# Mutating an antibody Fv against a Micromonospora anti-anti-sigma factor

The target was an anti-anti-sigma factor from Micromonospora.

Target sequence: MSLSLTCVGSAKLINVSGEIDMSNAHLLTELVACACHSSAPPVITVDLSAVRFFSAHGVSALLEAQHIAVTTGAAFILRDPAPCATYLLATSGVLGDFRLNRGDGHRPRPRSTTVDLVTPARGDSLTSG

Starting Fv, with each chain numbered sequentially: VH: QVQLVQSGAEVKKPGASVKVSCKASGYTFNDYYINWVRQAPGQGLEWIGVILVAFELPWLDQKFKDRVTITVDKSTSTAYMELSSLRSEDTAVYYCARRLFGRLYFDYWGQGTLVTVSS VL: EIVLTQSPATLSLSPGERATLSCRASESIKVSPSSSLNWFQQKPGQPPKLLIHAVSTLASGVPSRFSGSGSGTDFTLTISSLEPEDFAVYFCQQVDYPYSTFGGGTKVEIK

Predicted structure:
């Protein structure tokens, strides 16, 4: 999984690519929580268009991220969820709990930090729930 | 070798400000948070706040929101904590400590910076 | 904000004895990807050193005589047989990112 964050004013775009599973889903939640820290309530958009695999851990991570955003006053939007993500969100009964957005072709000017976060190496001793 | 090297001890008057630096080396600075924690003489540890280095996103304990600013300079791998409107109660050793993004523990600490506030 | 209360404030013991240190939280702590209970050791003039994270996971290089346990609001650090280097102050820490809090500490001193 790769994560990036692009900031344009109060609009924050998190791009997710690759595979979301037990080993990395919590990193998405953590990045959303960090992005909610702002002097003005941000609009958080999570773009799932490049996701190739999406597990139940991804569902839980998105629900927790949404809860954090709501609690802090941020708007939380899913954009262009890939078919694997859409299918699991729908069959889990939670797709309707998210505000969905389709890519409208509008591309904000790049103006901020984009960082690819590397998932933890296999075999790390992790705190797991 | 991972190192967090902090700036030297400071003596300040009430009402002044202090800026403590924490220079990181031996690891990928942008993969980590830098936390700030203080310890008054003979007292426990008090968490002040944190910055997610890669995105320069700070988070402060409510007690410090109006007096503390946490920043980073990625080009020098250095974190800063500035505390304003100093009081005698702010006399403490100030520590920086790193936490890897995605982990919930502080694995390396700086040596500490003694800040003394006296009339 | 979660308040961590450590007891006793001071524990006077001899080398070879078992130390049991308590940390009580004002609210239930559920270990998760966003929440943890950790333990630190601090010796005079030194920064804190991580002993345990996620309630019971030993940090790298920490001797097996240290163990952590607990759930809900009650957590315990145990030192099975005190060595001379174990006489120090011990802090519990709660991380519920982005926030963190520390307990007031327990001083383990030689009797």
């Amino acid at each position: 999984m790769s994560l990036s964050l692009t900031c344009v004013g109060s609009a924050k775009l998190i791009n997710v690519s690759g595979e979301i599973d037990m080993s990395n889903a919590h990193l998405l939640t953590e990045l959303v929580a960090c992005a909610c820290h702002s002097s003005a309530p941000p609009v958080i958009t999570v773009d799932l268009s490049a996701v190739r695999f999406f597990s139940a851990h991804g569902v839980s991570a998105l629900l927790e991220a949404q809860h954090i955003a709501v609690t802090t006053g941020a708007a939380f939007i899913l954009r262009d969820p890939a078919p694997c993500a859409t299918y699991l969100l729908a069959t889990s009964g939670v797709l309707g709990d998210f505000r969905l957005n389709r890519g409208d072709g509008h591309r904000p000017r790049p103006r901020s930090t984009t960082v690819d976060l590397v998932t933890p190496a296999r075999g790390d001793s992790l705190t797991s729930g | 070798q991972v190192q967090l090297v902090q700036s030297g001890a400071e003596v300040k008057k009430p009402g002044a400000s202090v800026k403590v630096s924490c220079k990181a080396s031996g690891y990928t600075f942008n993969d980590y948070y830098i936390n700030w924690v203080r310890q008054a003489p003979g007292q426990g540890l008090e968490w002040i706040g944190v910055i997610l280095v890669a995105f320069e996103l700070p988070w402060l304990d409510q007690k410090f929101k109006d007096r503390v600013t946490i920043t980073v300079d990625k080009s020098t791998s250095t974190a800063y904590m500035e505390l304003s409107s100093l009081r005698s109660e702010d006399t403490a050793v100030y520590y920086c400590a790193r936490r890897l993004f995605g982990r919930l523990y502080f694995d390396y600490w700086g040596q500490g910076t003694l800040v003394t506030v006296s009339s | 904000e979660i308040v961590l209360t450590q007891s006793p404030a001071t524990l006077s013991l001899s080398p070879g004895e078992r130390a049991t240190l308590s940390c009580r939280a004002s609210e239930s702590i559920k270990v998760s990807p966003s929440s943890s209970l950790n333990w630190f050791q601090q010796k005079p003039g030194q920064p804190p050193k991580l002993l345990i994270h996620a309630v019971s996971t030993l940090a790298s290089g920490v001797p097996s005589r240290f163990s952590g346990s607990g759930s809900g609001t009650d957590f315990t650090l145990t030192i099975s047989s005190l060595e001379p280097e174990d006489f120090a102050v011990y802090f519990c820490q709660q991380v519920d990112y982005p926030y963190s809090t520390f307990g007031g500490g327990t001083k383990v001193e030689i009797k």

All structures and binding outcomes here were computed by a prediction model, and none was measured.

## Round 1: heavy-chain Y33G, L57F and R99K, light-chain S34L

Predicted binding with these mutations worsened sharply, and the starting design remained the incumbent. Heavy-chain Y33, in CDR-H1, had hydrogen-bonded to target E30 and rested against C34, while heavy-chain R99, in CDR-H3, formed a salt bridge with E30. Heavy-chain L57 and light-chain S34 had only grazed target L5 and E64, respectively. The variant could not be placed reliably. Losing the tyrosine's ring and hydroxyl was a plausible cause, though no mutation was isolated.

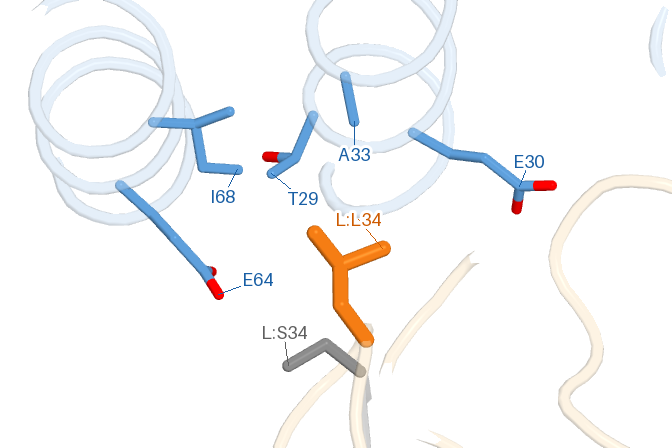
Light-chain S34L near target E30, A33 and E64, with the old side chain gray, the new one orange and the target's residues blue. Throughout, dashed lines are the polar contacts of just the one model drawn; some don't hold up in repeat predictions, and the text doesn't count them.

## Round 2: heavy-chain L57I and G102N, light-chain P33L

The complex bearing these mutations was predicted to be far looser than the incumbent's, and its arrangement was uncertain. Heavy-chain G102 had hydrogen-bonded to target E30 through its backbone, and light-chain P33 had leaned on target H26. Glycine permits unusual backbone angles and proline restricts them, so either replacement may have distorted its loop. L57I could not be excluded as a cause.

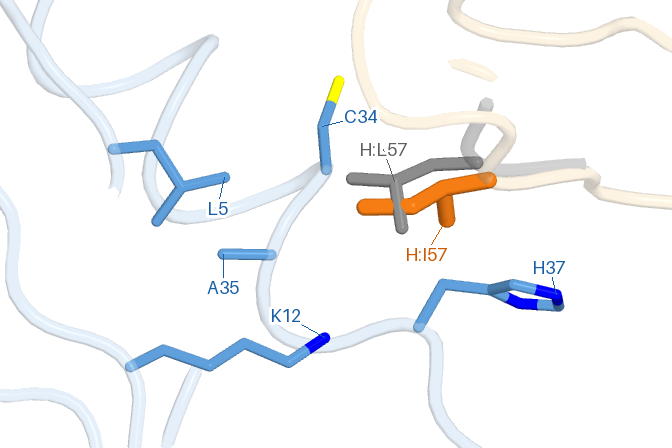
Heavy-chain L57I overlaid on the incumbent's pose, near target L5, C34 and A35.

## Round 3: heavy-chain L57F, W59Y and F101W

The modelled effect of these mutations on binding was detrimental. W59, in CDR-H2, had covered target C34 and H37. F101, in CDR-H3, had nestled against target L27, E30, L31 and L117, a mostly hydrophobic patch suited to a phenyl ring. No dependable pose emerged, so crowding from the larger residues at 57 and 101, or lost coverage at 59, remained only possibilities.

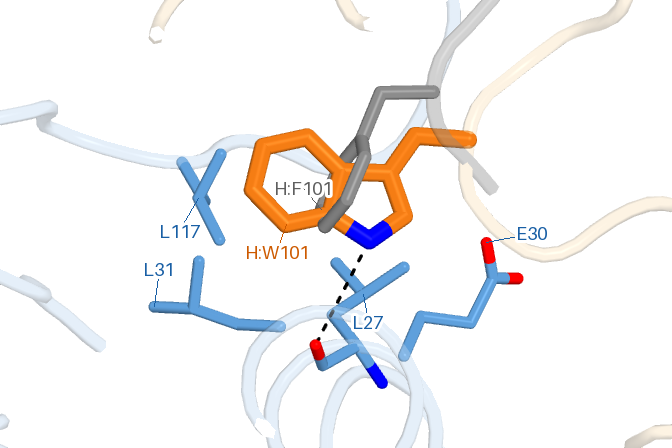
Heavy-chain F101W among target L27, E30, L31 and L117.

## Round 4: heavy-chain P58W

As a result of P58W, much predicted affinity was lost. The proline, in CDR-H2, had made no lasting contact with the target, yet the variant found no convincing placement. Contacts did not explain this; perhaps the bulky indole disturbed neighboring W59.

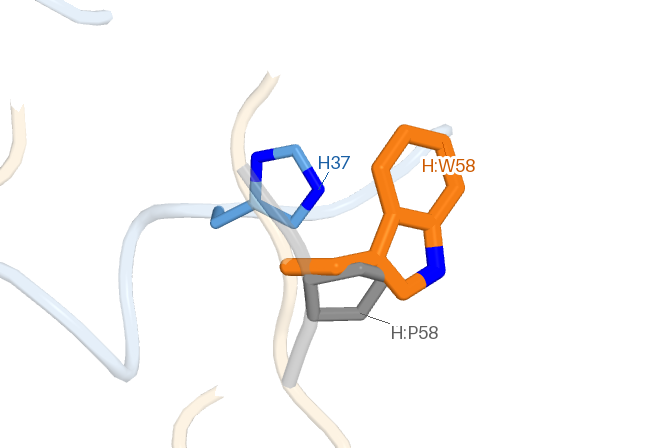
Heavy-chain P58W overlaid on the incumbent's pose, near target H37.

## Round 5: heavy-chain P58N

P58N was a predicted improvement on the incumbent, and replaced it. Neither proline nor asparagine touched the target consistently, so the benefit was presumably indirect. Given the tryptophan result, removing proline was evidently not enough, and the loop seemed to prefer a small polar residue.

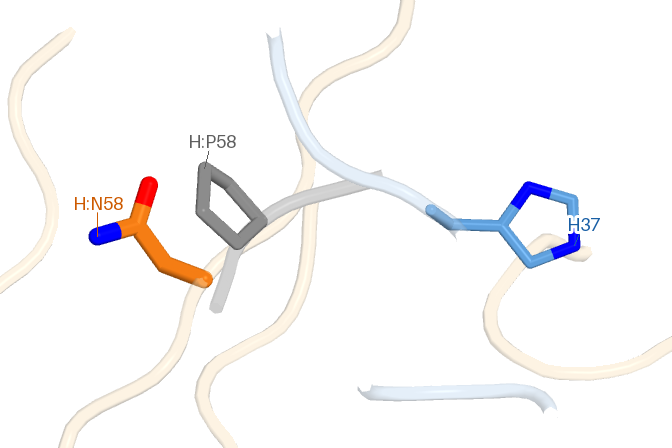
Heavy-chain P58N near target H37.

## Round 6: light-chain S60F

Predicted binding with S60F held about level, and the mutation was not kept. This CDR-L2 position had no steady contact as either serine or phenylalanine, so the added hydrophobic surface apparently had nothing to bury itself against.

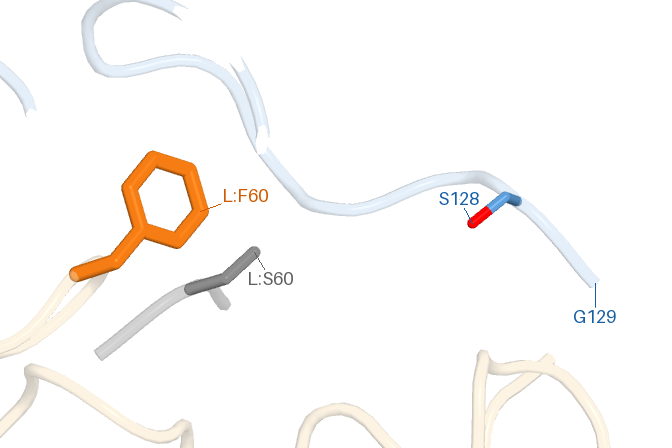
Light-chain S60F with target S128 and G129.

## Round 7: heavy-chain N58D, light-chain S35G and Y99I

The complex bearing these mutations was predicted to be tighter than the incumbent's, and all three were carried forward. Heavy-chain 58 and light-chain 35 had no regular target partner before or after. In CDR-L3, Y99 had lain against target H37, which isoleucine merely brushed. Thinner contact did not explain the gain, but the Fv also moved on the target and may have found a better seat.

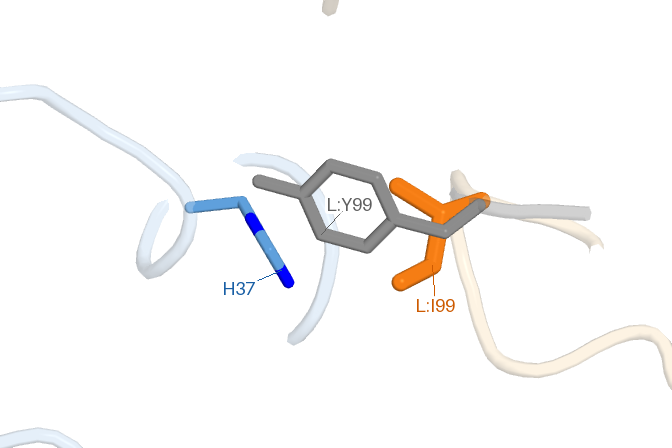
Light-chain Y99I beside target H37.

## Round 8: heavy-chain L104R

The computed effect of L104R on binding was favorable, making this variant the incumbent. The CDR-H3 leucine had not engaged the target, whereas arginine just reached target E30 as the Fv repositioned. A long, positive side chain near that carboxylate suggested an electrostatic benefit, although direct contact was faint.

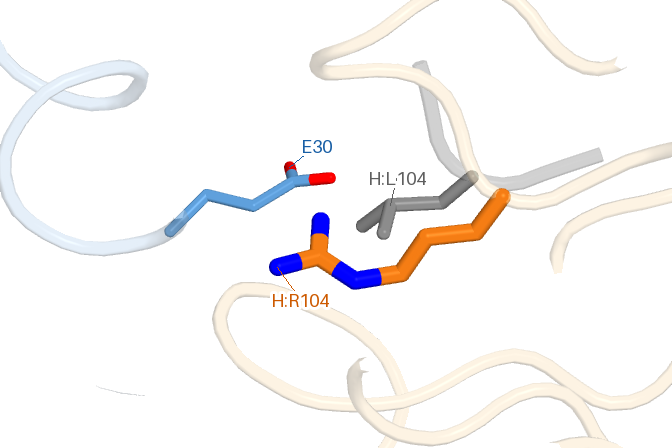
Heavy-chain L104R near target E30.

## Round 9: heavy-chain D31S, Y33E, L57V and G102A

These mutations caused a large loss of predicted affinity and left no trustworthy pose. D31 had been out of steady contact and L57 had rested on target L5, but Y33 and G102 had both hydrogen-bonded to target E30. Glutamate at 33 may have repelled E30, and alanine at 102 may have strained the backbone. These possibilities could not be separated.

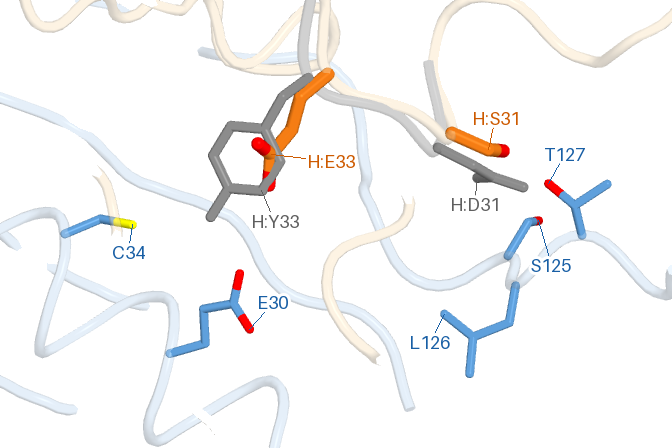
Heavy-chain D31S and Y33E overlaid on the incumbent's pose, with target E30, C34 and L126.

## Round 10: heavy-chain D31P, F55I, W59N and F101M

This set was a predicted regression from the incumbent. In the shifted complex, I55 kept target L5 and reached V115 and L117, but gave up the phenylalanine's contacts with S4 and L31. M101 retained target L27 and gained L117 while losing E30 and L31. N59 hydrogen-bonded to the target backbone at C34 and H37, where tryptophan had both covered those residues and bonded to the H37 backbone.

Heavy-chain P31, L57 and R103 picked up target L117, C34 and L126, respectively. These additions apparently could not replace the broad surfaces of the aromatic rings.

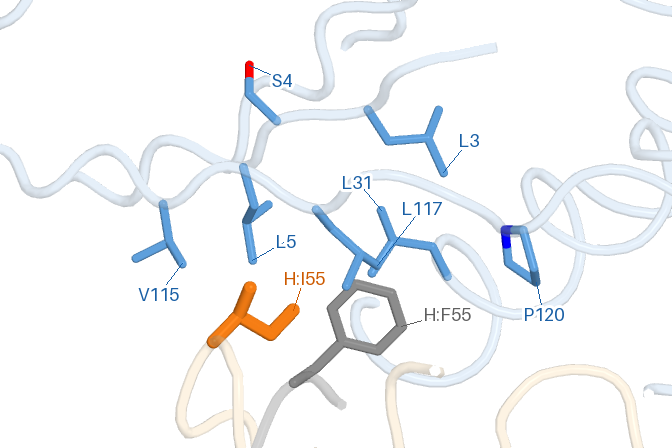
Heavy-chain F55I among target S4, L5, L31, V115 and L117.

## Round 11: heavy-chain R103E

Modelled binding with R103E was essentially unchanged, and the incumbent stayed. This CDR-H3 arginine had formed a salt bridge with target D124 in the starting design, but by now only skimmed target E30. Glutamate did the same, despite some movement of the Fv. Tolerance of a charge reversal suggested that the position had become peripheral.

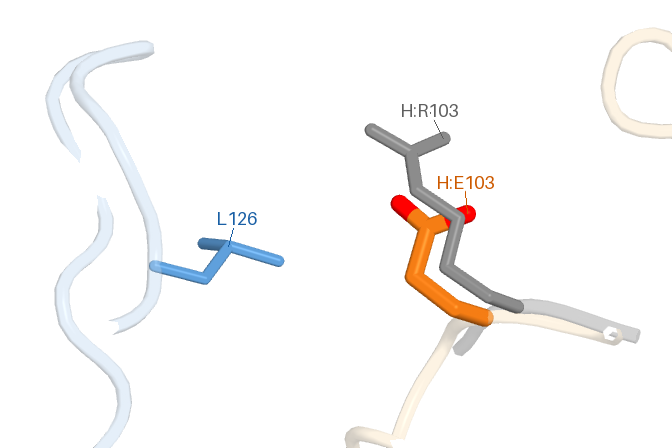
Heavy-chain R103E with target L126.

## Round 12: heavy-chain D31L, light-chain K30P, V55T and P98A

The complex bearing these mutations was computed to be tighter than the incumbent's, and all four were kept. Heavy-chain L31 lightly touched target V115 and L117, hydrophobic residues that the aspartate had not engaged. Light-chain 30 and 55 remained out of steady contact, while light-chain A98 kept the proline's contact with target H37 but not C34.

As the Fv resettled, heavy-chain L52 and L57 closed onto target C34, L57 also reached A35, and W59 lost its hydrogen bond to the H37 backbone. Closer nonpolar packing by CDR-H2 may have driven the gain, but no single mutation could be credited.

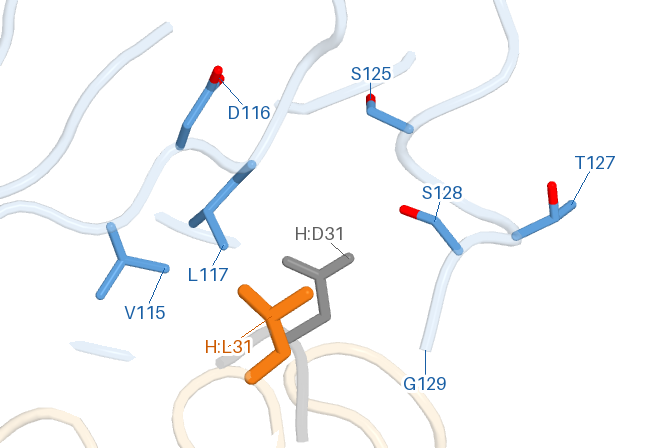
Heavy-chain D31L near target V115 and L117.

## Round 13: heavy-chain Y33W

The predicted effect of Y33W on binding was strongly detrimental. Tryptophan still lay against target C34 but lost both the hydrogen bond and the packing that tyrosine had made with E30. The Fv was displaced, pulling heavy-chain L57 off target A35 and S38 and breaking a backbone hydrogen bond between heavy-chain D58 and S38. This lone mutation suggested that aromatic character was insufficient, and that tyrosine's size and hydroxyl mattered.

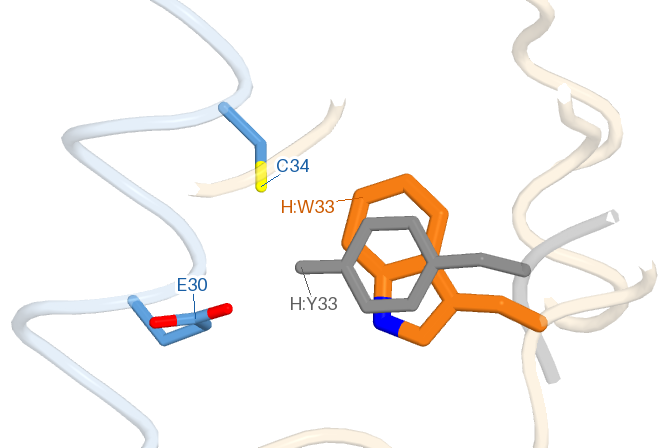
Heavy-chain Y33W beside target E30 and C34.

## Round 14: heavy-chain Y32L, L52I, F55Y and R99E

As a result of these mutations, predicted affinity fell. Position 32 stayed out of contact, and I52 preserved the contact with target C34. Y55 kept most of the phenylalanine's partners, dropping target S4 but hydrogen-bonding to the L3 backbone. E99 forfeited the salt bridge to target E30, making this charge reversal the likeliest culprit.

In the altered pose, heavy-chain Y33, D58 and F101 also lost their holds on target C34, S38 and E30, respectively. New contacts from heavy-chain W59 to target A33, and from light-chain Y97 to target H26 and E64, seemingly did not compensate.

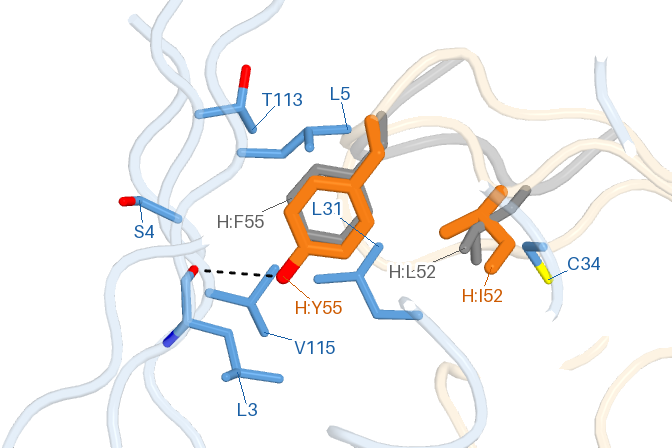
Heavy-chain F55Y and L52I near target L3, L5, L31, C34 and V115.

## Round 15: heavy-chain Y33N, F55L, W59V and R104K

This combination was a computed step back from the incumbent. R104 had by now formed a salt bridge with target E30, which lysine preserved. The other replacements covered less surface: N33 lost the hydrogen bond and scarcely reached target E30, L55 lost target S4 and T113, and V59 lost target S38.

The Fv moved, and heavy-chain L57, D58 and F101 released target A35, S38 and L31, respectively. Light-chain Y97, A98 and I99 gained contacts with target E64, C34 and H37, but shrinking the aromatic side chains probably cost more.

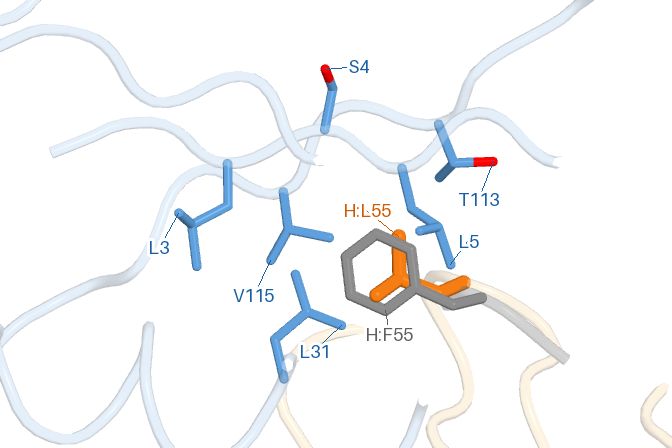
Heavy-chain F55L among target S4, L5, L31, T113 and V115.

## The resulting design

The round 12 variant was the best overall, with a confidently modelled interface and far better predicted binding than the start. It carried heavy-chain D31L, P58D and L104R, and light-chain K30P, S35G, V55T, P98A and Y99I.

Final sequence: VH: QVQLVQSGAEVKKPGASVKVSCKASGYTFNLYYINWVRQAPGQGLEWIGVILVAFELDWLDQKFKDRVTITVDKSTSTAYMELSSLRSEDTAVYYCARRLFGRRYFDYWGQGTLVTVSS VL: EIVLTQSPATLSLSPGERATLSCRASESIPVSPSGSLNWFQQKPGQPPKLLIHATSTLASGVPSRFSGSGSGTDFTLTISSLEPEDFAVYFCQQVDYAISTFGGGTKVEIK

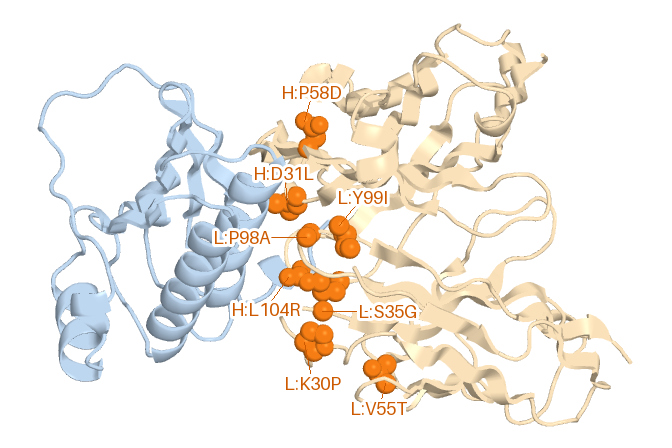
The whole final complex, with the target pale blue, the binder pale orange and side chains that differ from the start as orange spheres.

## What this target wants from a binder

The predictions favored surrounding the target's helical E30 with hydrogen-bond donors and positive charge: tyrosine at heavy-chain 33, arginines at 99 and 104, and the backbone of G102. The tyrosine and the gain from R104 had the clearest support, since each was tested alone.

They also favored broad hydrophobic coverage. Heavy-chain F55 lay across target S4, L5, L31, T113 and V115, and F101 across L3, L27, E30, L31 and L117. Heavy-chain L52, L57 and W59 gathered around target C34, with W59 extending to H37 and S38. A small polar residue suited heavy-chain 58, whose aspartate ended with a backbone hydrogen bond to target S38. At the rim, light-chain P33 met target H26, Y97 met A33 and I68, and A98 met H37.

The models argued against replacing heavy-chain Y33 or putting tryptophan at 58. Less firmly, because the mutations came in groups, they disfavored acidic residues at heavy-chain 33 or 99, side chains at 102, and trading the rings at 55, 59 and 101 for nonaromatic residues. The predicted gains came from mutating peripheral loop positions while leaving that core intact.